# Swaps in a minibinder against a peptidase M28 domain-containing protein

The target was a peptidase M28 domain-containing protein from Enterobacteriaceae.

Target sequence: MQLVAYASEEPPFFRSDEMGSAVHAASLERPVKLMIALEMIGYYDSAPGSQDYPYPAMSWLYPDRGDFIAVVGRMQDINAVRQVKATLLSSRYLSVYSMNAPGFIPGIDFSDHLNYWQHDIPAVMITDTAFYRNKQYHLPGDTADRLNYQKMAQVVDGVINLLYNSK

Starting binder sequence: GISVRLSEDPRDAFGERIAFILDENGRYLPDALFRDKETGEYVIVEPARDEEGDVIFVAKPLSEFSEDFQNRLLRALDEARRAQ

All structures and binding effects described here are computed predictions that would have to be checked by experiment.

## Trial 1: D31N + E52Q

Two acidic binder residues became amides. D31, on strand 3, had grazed target Y55, and loop residue E52 had rested against target R82. The pair was predicted to be tolerated, with no real change, so the starting sequence remained the working design.

Binder N31 made no steady contact, while Q52 still lay against target R82. That contact apparently did not require a negative charge.

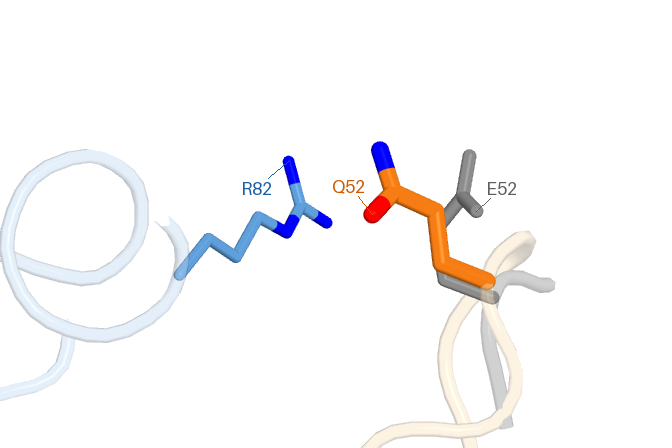
Binder swap E52Q beside target R82, with the old side chain in gray, the new one in orange and the target in blue. The close-ups each come from a single predicted structure, whose polar contacts are dashed; the description keeps to bonds found in a majority of the models.

## Trial 2: R11K + Y28R

Both swaps fell in binder loops, where R11 had brushed target P106, G107 and F131, and Y28 had packed against target P56. Together they were predicted to be severely damaging and were dropped.

The variant could not be placed reliably on the target, leaving no contacts to interpret. Aromatic rings pack well on proline, so losing the binder's Y28 may have mattered, but its effect was not separated from that of R11K.

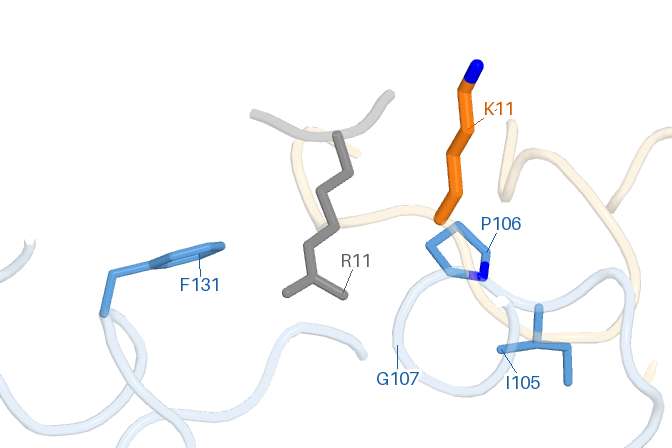
Binder swap R11K, overlaid on the earlier design's pose, with target I105, P106, G107 and F131.

## Trial 3: R17I + P30A + V55P

In the binder's loops, R17 had hydrogen-bonded to the backbone of target F104 and touched P106, while P30 had met target W60 and made a backbone hydrogen bond to target Y55. Binder V55, on strand 6, had packed against target L61 and Y62 and paired its backbone with N100. The set was predicted to be tolerated but brought no gain, and the working design stood.

Binder I17 lay against target P54 and P106, and A30 kept only faint contacts. Binder P55 still met target Y62 but lost the bond to N100, consistent with proline lacking a backbone NH. Gains elsewhere, including a salt bridge from binder R11 to target D52, may have offset the losses.

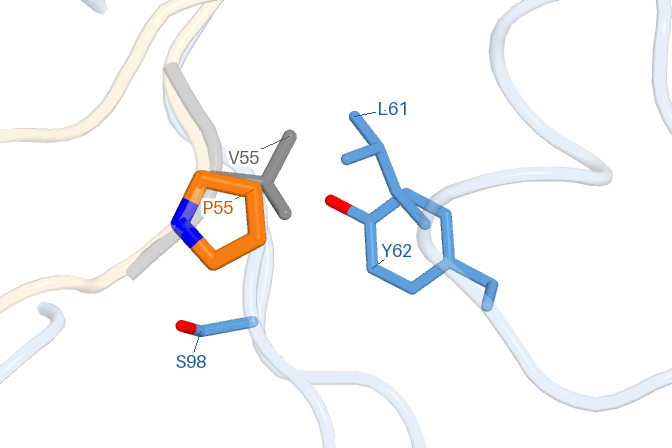
Binder swap V55P with target L61, Y62 and S98.

## Trial 4: Y28P + P30L + E52D

Binder loop residues Y28, P30 and E52 had leaned on target P56, W60 and R82, respectively. Replacing them was predicted to be damaging, and the swaps were not kept.

Binder L30 retained the backbone bond to target Y55 and reached A57 and W60, while binder D52 formed a salt bridge with target R82. Binder P28, however, only grazed target W60. Losing the ring against target P56 may have outweighed the new contacts.

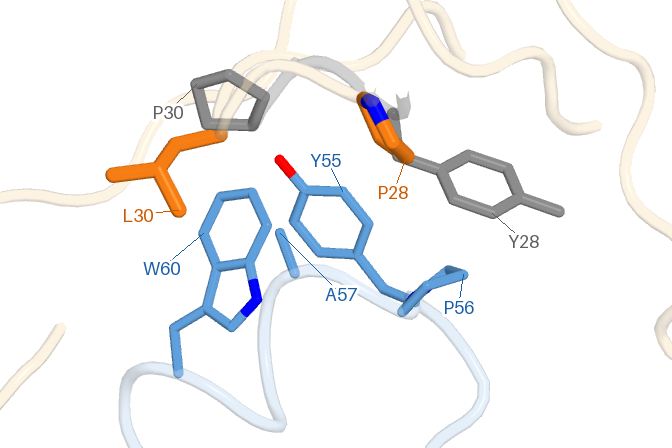
Binder swaps P30L and Y28P with target Y55, P56, A57 and W60.

## Trial 5: K37P + V55Y + A59P

Binder K37, in a loop, had skimmed target D109, and A59, on strand 7, had skimmed target P102 and F104. Binder V55 had sat against target L61 and Y62. The combination was predicted to be advantageous and became the working design.

Binder P37 now packed against target F104, and P59 against target M75 and P102, while the binder's new Y55 kept the valine's partners. Binder Y28, D36 and I56 also gained contacts with target W60, F104 and I78, respectively. Broader coverage of nonpolar surface probably helped, though no single swap could be credited.

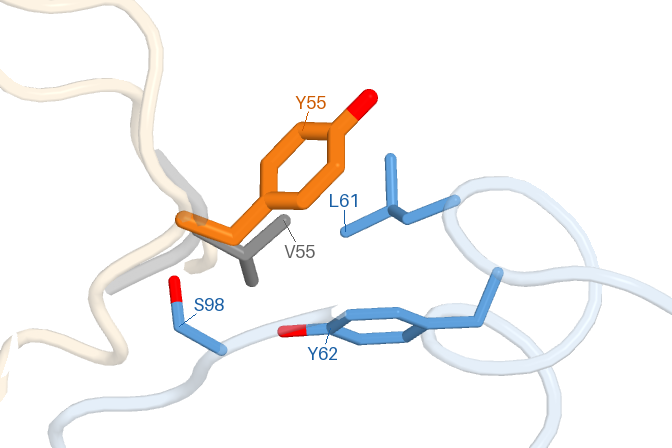
Binder swap V55Y with target L61, Y62 and S98.

## Trial 6: D50L + E51F + E52Q

These swaps neutralized an acidic stretch of the binder facing target R82. D50, on strand 5, had formed a salt bridge with that arginine, while loop residues E51 and E52 had grazed it and packed against it, respectively. The change was predicted to be strongly damaging and was discarded.

Binder L50 met target I78, F51 lay against target R82, and Q52 just reached target K85. Since E52Q had been tolerated earlier, the likelier cause was the lost salt bridge or the combined loss of negative charge beside this basic helix.

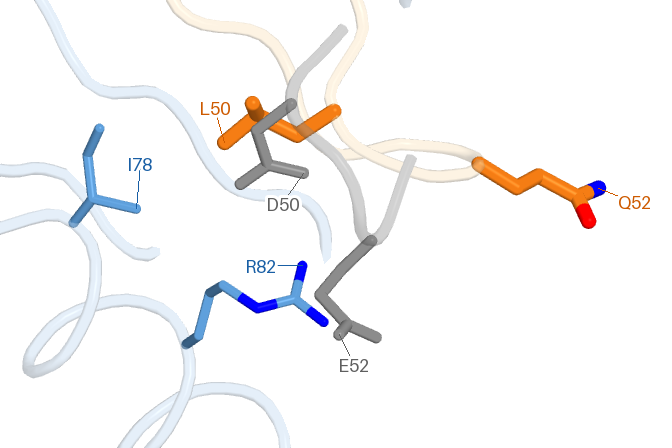
Binder swaps D50L and E52Q with target I78 and R82.

## Trial 7: D9E + E52K + F57V

Among the binder's loop residues, D9 had lightly touched target Y132, E52 had rested on target R82, and F57 had nestled among target Y55, M58, L61, Y62, M99 and A101. The swaps were predicted to be highly damaging, and the working design was retained.

Binder V57 kept the backbone bond to target N100 and touched M99, A101, P102 and I105, but no longer reached target Y55, M58, L61 or Y62. Binder K52 put a positive charge near target R82. An underfilled hydrophobic pocket and charge repulsion could both have contributed.

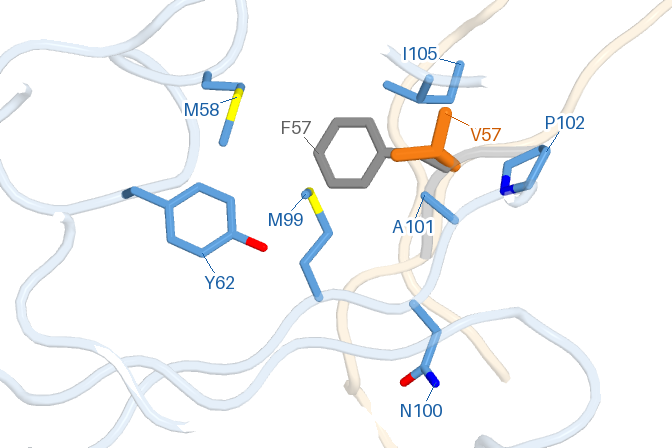
Binder swap F57V with target M58, Y62, M99, N100, A101, P102 and I105.

## Trial 8: F34Q + Y55I

Binder F34, on strand 3, had covered target Y55, F104, I105 and P106. The binder's own Y55 had lain against target L61 and Y62. Predicted to be damaging, this pair was set aside.

Binder I55 preserved the tyrosine's contacts, but Q34 reached only target F104, and binder I56, F57 and P59 each lost some packing. A polar amide was probably a poor match for the largely nonpolar patch that phenylalanine had covered.

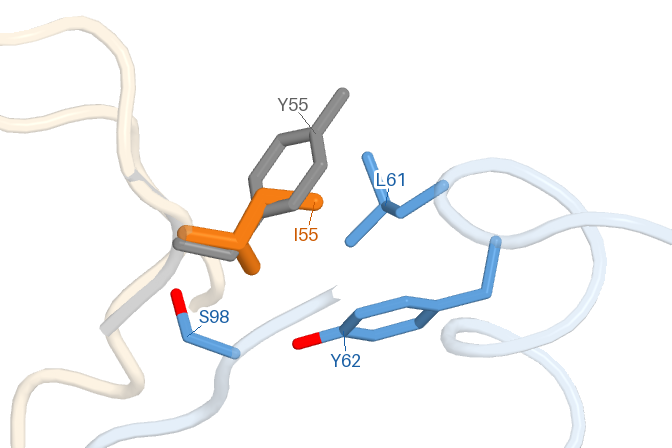
Binder swap Y55I with target L61, Y62 and S98.

## Trial 9: R11Q + R17W + P30V

In the working design's loops, R11 had packed against target F131 and Y132, R17 had lacked a steady partner, and P30 had touched target W60. The trio was predicted to be damaging and was not carried forward.

Neither Q11 nor W17 of the binder held a steady contact, while V30 met target A57 and W60. Losing the packing of arginine against the target's aromatic rings was one plausible cost, despite a new salt bridge from binder E51 to target R82.

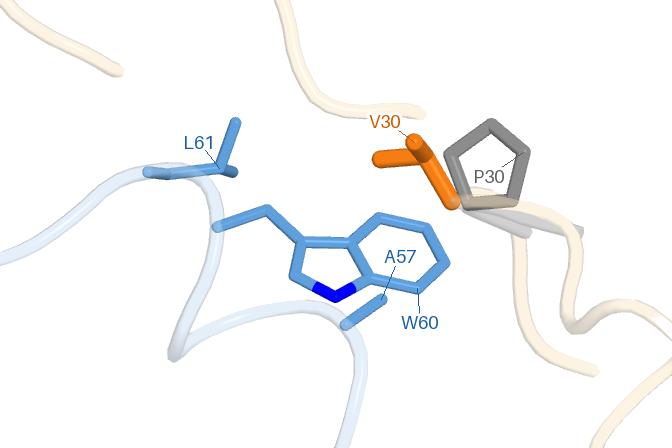
Binder swap P30V with target A57, W60 and L61.

## Trial 10: F20W + P30Y + F57W

Each swap put a larger, aromatic side chain on the binder. F20, on strand 2, had packed against target Y55 and P56, P30 had met target W60, and F57 had occupied the pocket around target M58 and M99. The result was predicted to be severely damaging, so the working design stayed.

Binder W20 kept target P56 but lost target Y55, and binder Y30 found no steady partner. Binder W57 remained well surrounded and added a hydrogen bond to target Y62, yet binder I18 and P59 lost their contacts with target P106 and M75, respectively. The added bulk may have disturbed the wider fit.

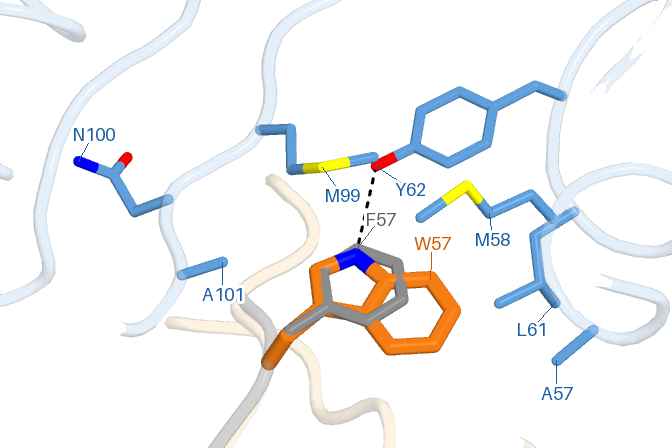
Binder swap F57W with target A57, M58, L61, Y62, M99, N100 and A101.

## Trial 11: R11A + Y55F + V58A

All three binder side chains were trimmed. R11 had contacted target F131 and Y132, binder Y55 had contacted target L61 and Y62, and loop residue V58 had grazed target M75. The trimming was predicted to be damaging and was dropped.

Binder F55 and A58 kept their predecessors' contacts, whereas A11 touched target P106 instead of the aromatic pair. Binder F57 also lost target Y55. As in trial 9, removing binder R11 may have contributed, but neither trial tested that alone.

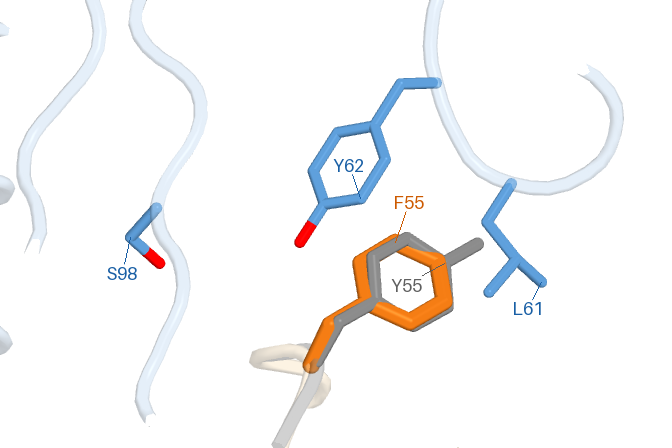
Binder swap Y55F with target L61, Y62 and S98.

## Trial 12: R17I + Y28F + V58M

Binder R17 had made no steady contact, Y28 had rested on target P56 and W60, and V58 had only brushed target M75. These loop swaps were predicted to be strongly damaging, and none was kept.

Binder I17 gained target P54, Y55 and P106, F28 kept the tyrosine's partners, and binder M58 packed against target M75. Elsewhere, binder I18 lost target P106, and binder R11 came near the like charge of target K135. Those shifts may have hurt, but the contacts did not readily explain so large a setback.

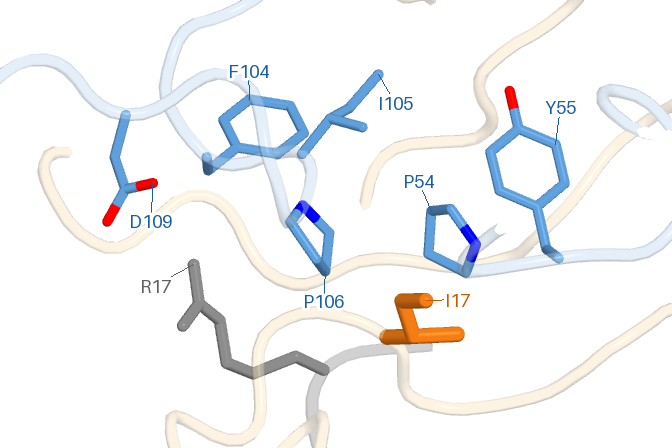
Binder swap R17I with target P54, Y55, F104, I105, P106 and D109.

## Trial 13: F34M + Y55I

Binder F34 had spanned target Y55 and F104 through P106, while binder Y55 had packed against target L61 and Y62. This pair was predicted to be advantageous and entered the working design.

Binder M34 held target Y55, F104 and P106, and I55 kept both the packing and the backbone bond to target N100. Binder D54 gained a salt bridge with target R82. The variant differed from that of trial 8 only at position 34, so methionine was favored over glutamine there, probably because its flexible, nonpolar chain suited the patch. Which swap produced the gain over the previous working design remained unresolved.

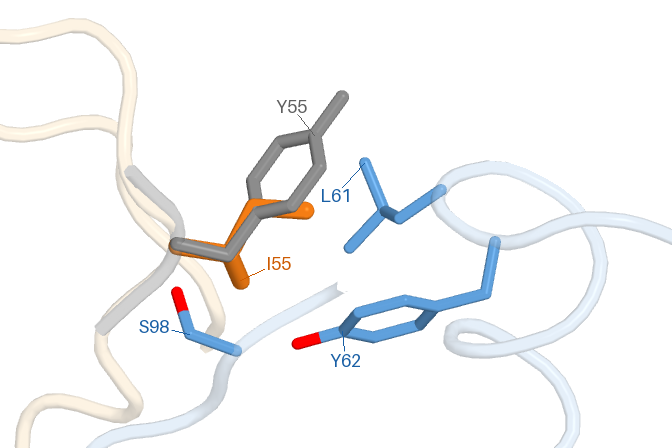
Binder swap Y55I beside target L61, Y62 and S98.

## Trial 14: P10L + D31F + V58P

In the binder's loops, P10 had touched target P106 and V58 had skimmed target M75. D31, on strand 3, had lacked a steady partner. The swaps were predicted to be advantageous, and all three were carried forward.

Binder L10 reached target P54 and Y55 as well as P106, whereas F31 made no steady contact and P58 still only skimmed target M75. Leucine's wider nonpolar packing was the most visible explanation, although the other swaps could have helped by shaping the binder itself.

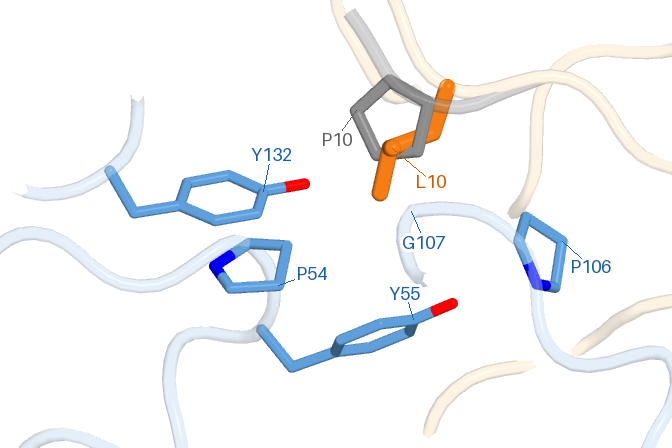
Binder swap P10L with target P54, Y55, P106, G107 and Y132.

## Trial 15: F20P + D54E

Binder F20 had lain against target Y55 and P56, and D54, on strand 6, had formed salt bridges with target R82 and K85. The pair was predicted to be severely damaging and was discarded.

No dependable model of the complex emerged. D54E preserved the charge, whereas F20P removed an aromatic ring and put proline into a strand. That made F20P the likelier cause, though it was not isolated.

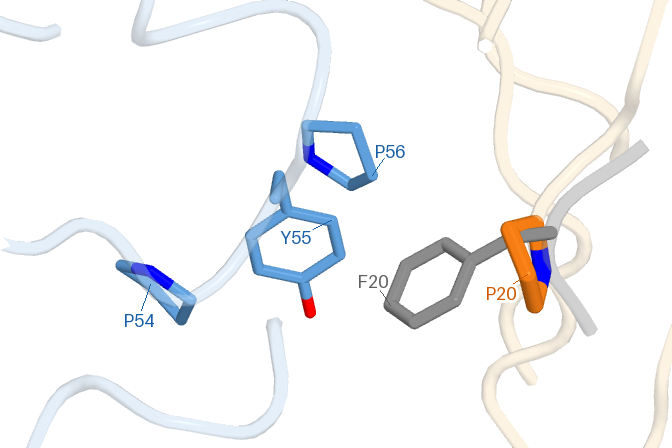
Binder swap F20P, overlaid on the earlier design's pose, with target P54, Y55 and P56.

## Trial 16: L10D + F20K

Charged residues replaced binder L10, which had contacted target P54, Y55 and P106, and binder F20, which had contacted target Y55 and P56. This was predicted to be highly damaging, leaving the working design unchanged.

Binder D10 had no steady contact, and although K20 still lay along target Y55 and P56, binder M34 lost target Y55 and P106 while gaining I105. This surface of prolines and tyrosine probably offered little to repay stripping water from charged groups.

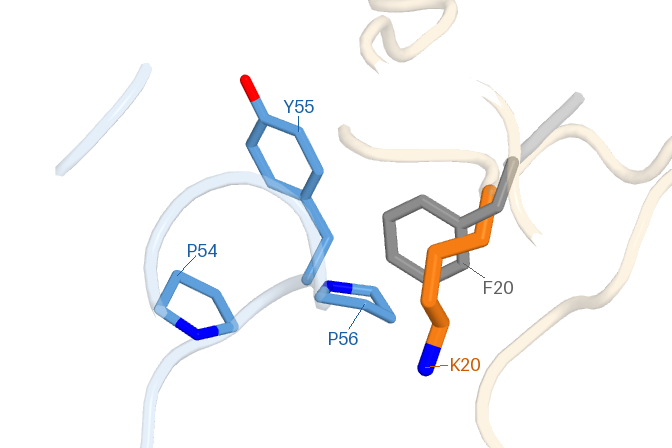
Binder swap F20K with target P54, Y55 and P56.

## Trial 17: I18S + I55Q

Two binder isoleucines became polar. I18, in a loop, had packed against target P106, and I55 against target L61 and Y62. The swaps were predicted to be strongly damaging and were not adopted.

The binder's position on the target became too uncertain to assign contacts. Weakening hydrophobic packing at two separate patches was a plausible cause.

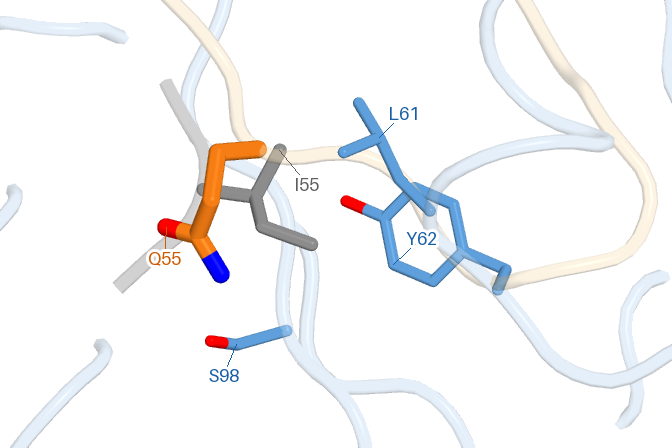
Binder swap I55Q, overlaid on the earlier design's pose, with target L61, Y62 and S98.

## P10L + D31F + F34M + K37P + V55I + V58P + A59P

The best design combined the swaps from trials 5, 13 and 14. Together they were predicted to be highly advantageous relative to the start, and the interface was modelled with confidence.

Final binder sequence: GISVRLSEDLRDAFGERIAFILDENGRYLPFALMRDPETGEYVIVEPARDEEGDIIFPPKPLSEFSEDFQNRLLRALDEARRAQ

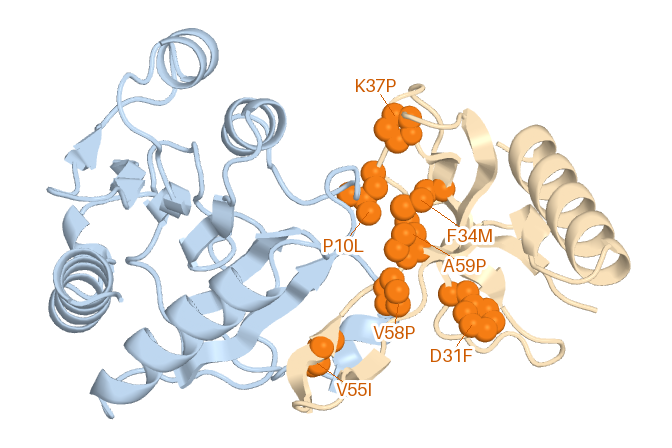
The whole final complex, with the target in pale blue, the binder in pale orange and side chains that differ from the start as orange spheres.

## What the target wants from a binder

The predictions favored broad nonpolar coverage of target P54 to P56 and F104 to P106. The best binder supplied it with leucine at 10, isoleucine at 18, aromatic rings at 20 and 28, methionine at 34 and proline at 37.

They also favored backbone pairing with target N100 through binder positions 55 and 57. A hydrophobic side chain such as isoleucine at 55 suited target L61 and Y62, and phenylalanine at 57 suited the pocket of target M58, Y62, M99 and A101, with binder P59 covering target P102 nearby. Acidic residues were favored at binder 50 and 54, facing the target's basic R82 and K85.

Designs fared worse in the predictions when they put polar or charged groups on the nonpolar patches, placed proline at binder 20 or 28, shrank or enlarged binder F57, or stripped or reversed the negative charge at binder 50 to 52, although E52Q was tolerated. Because the swaps came in groups, most of these preferences were inferences, and only methionine over glutamine at binder 34 rested on a direct comparison.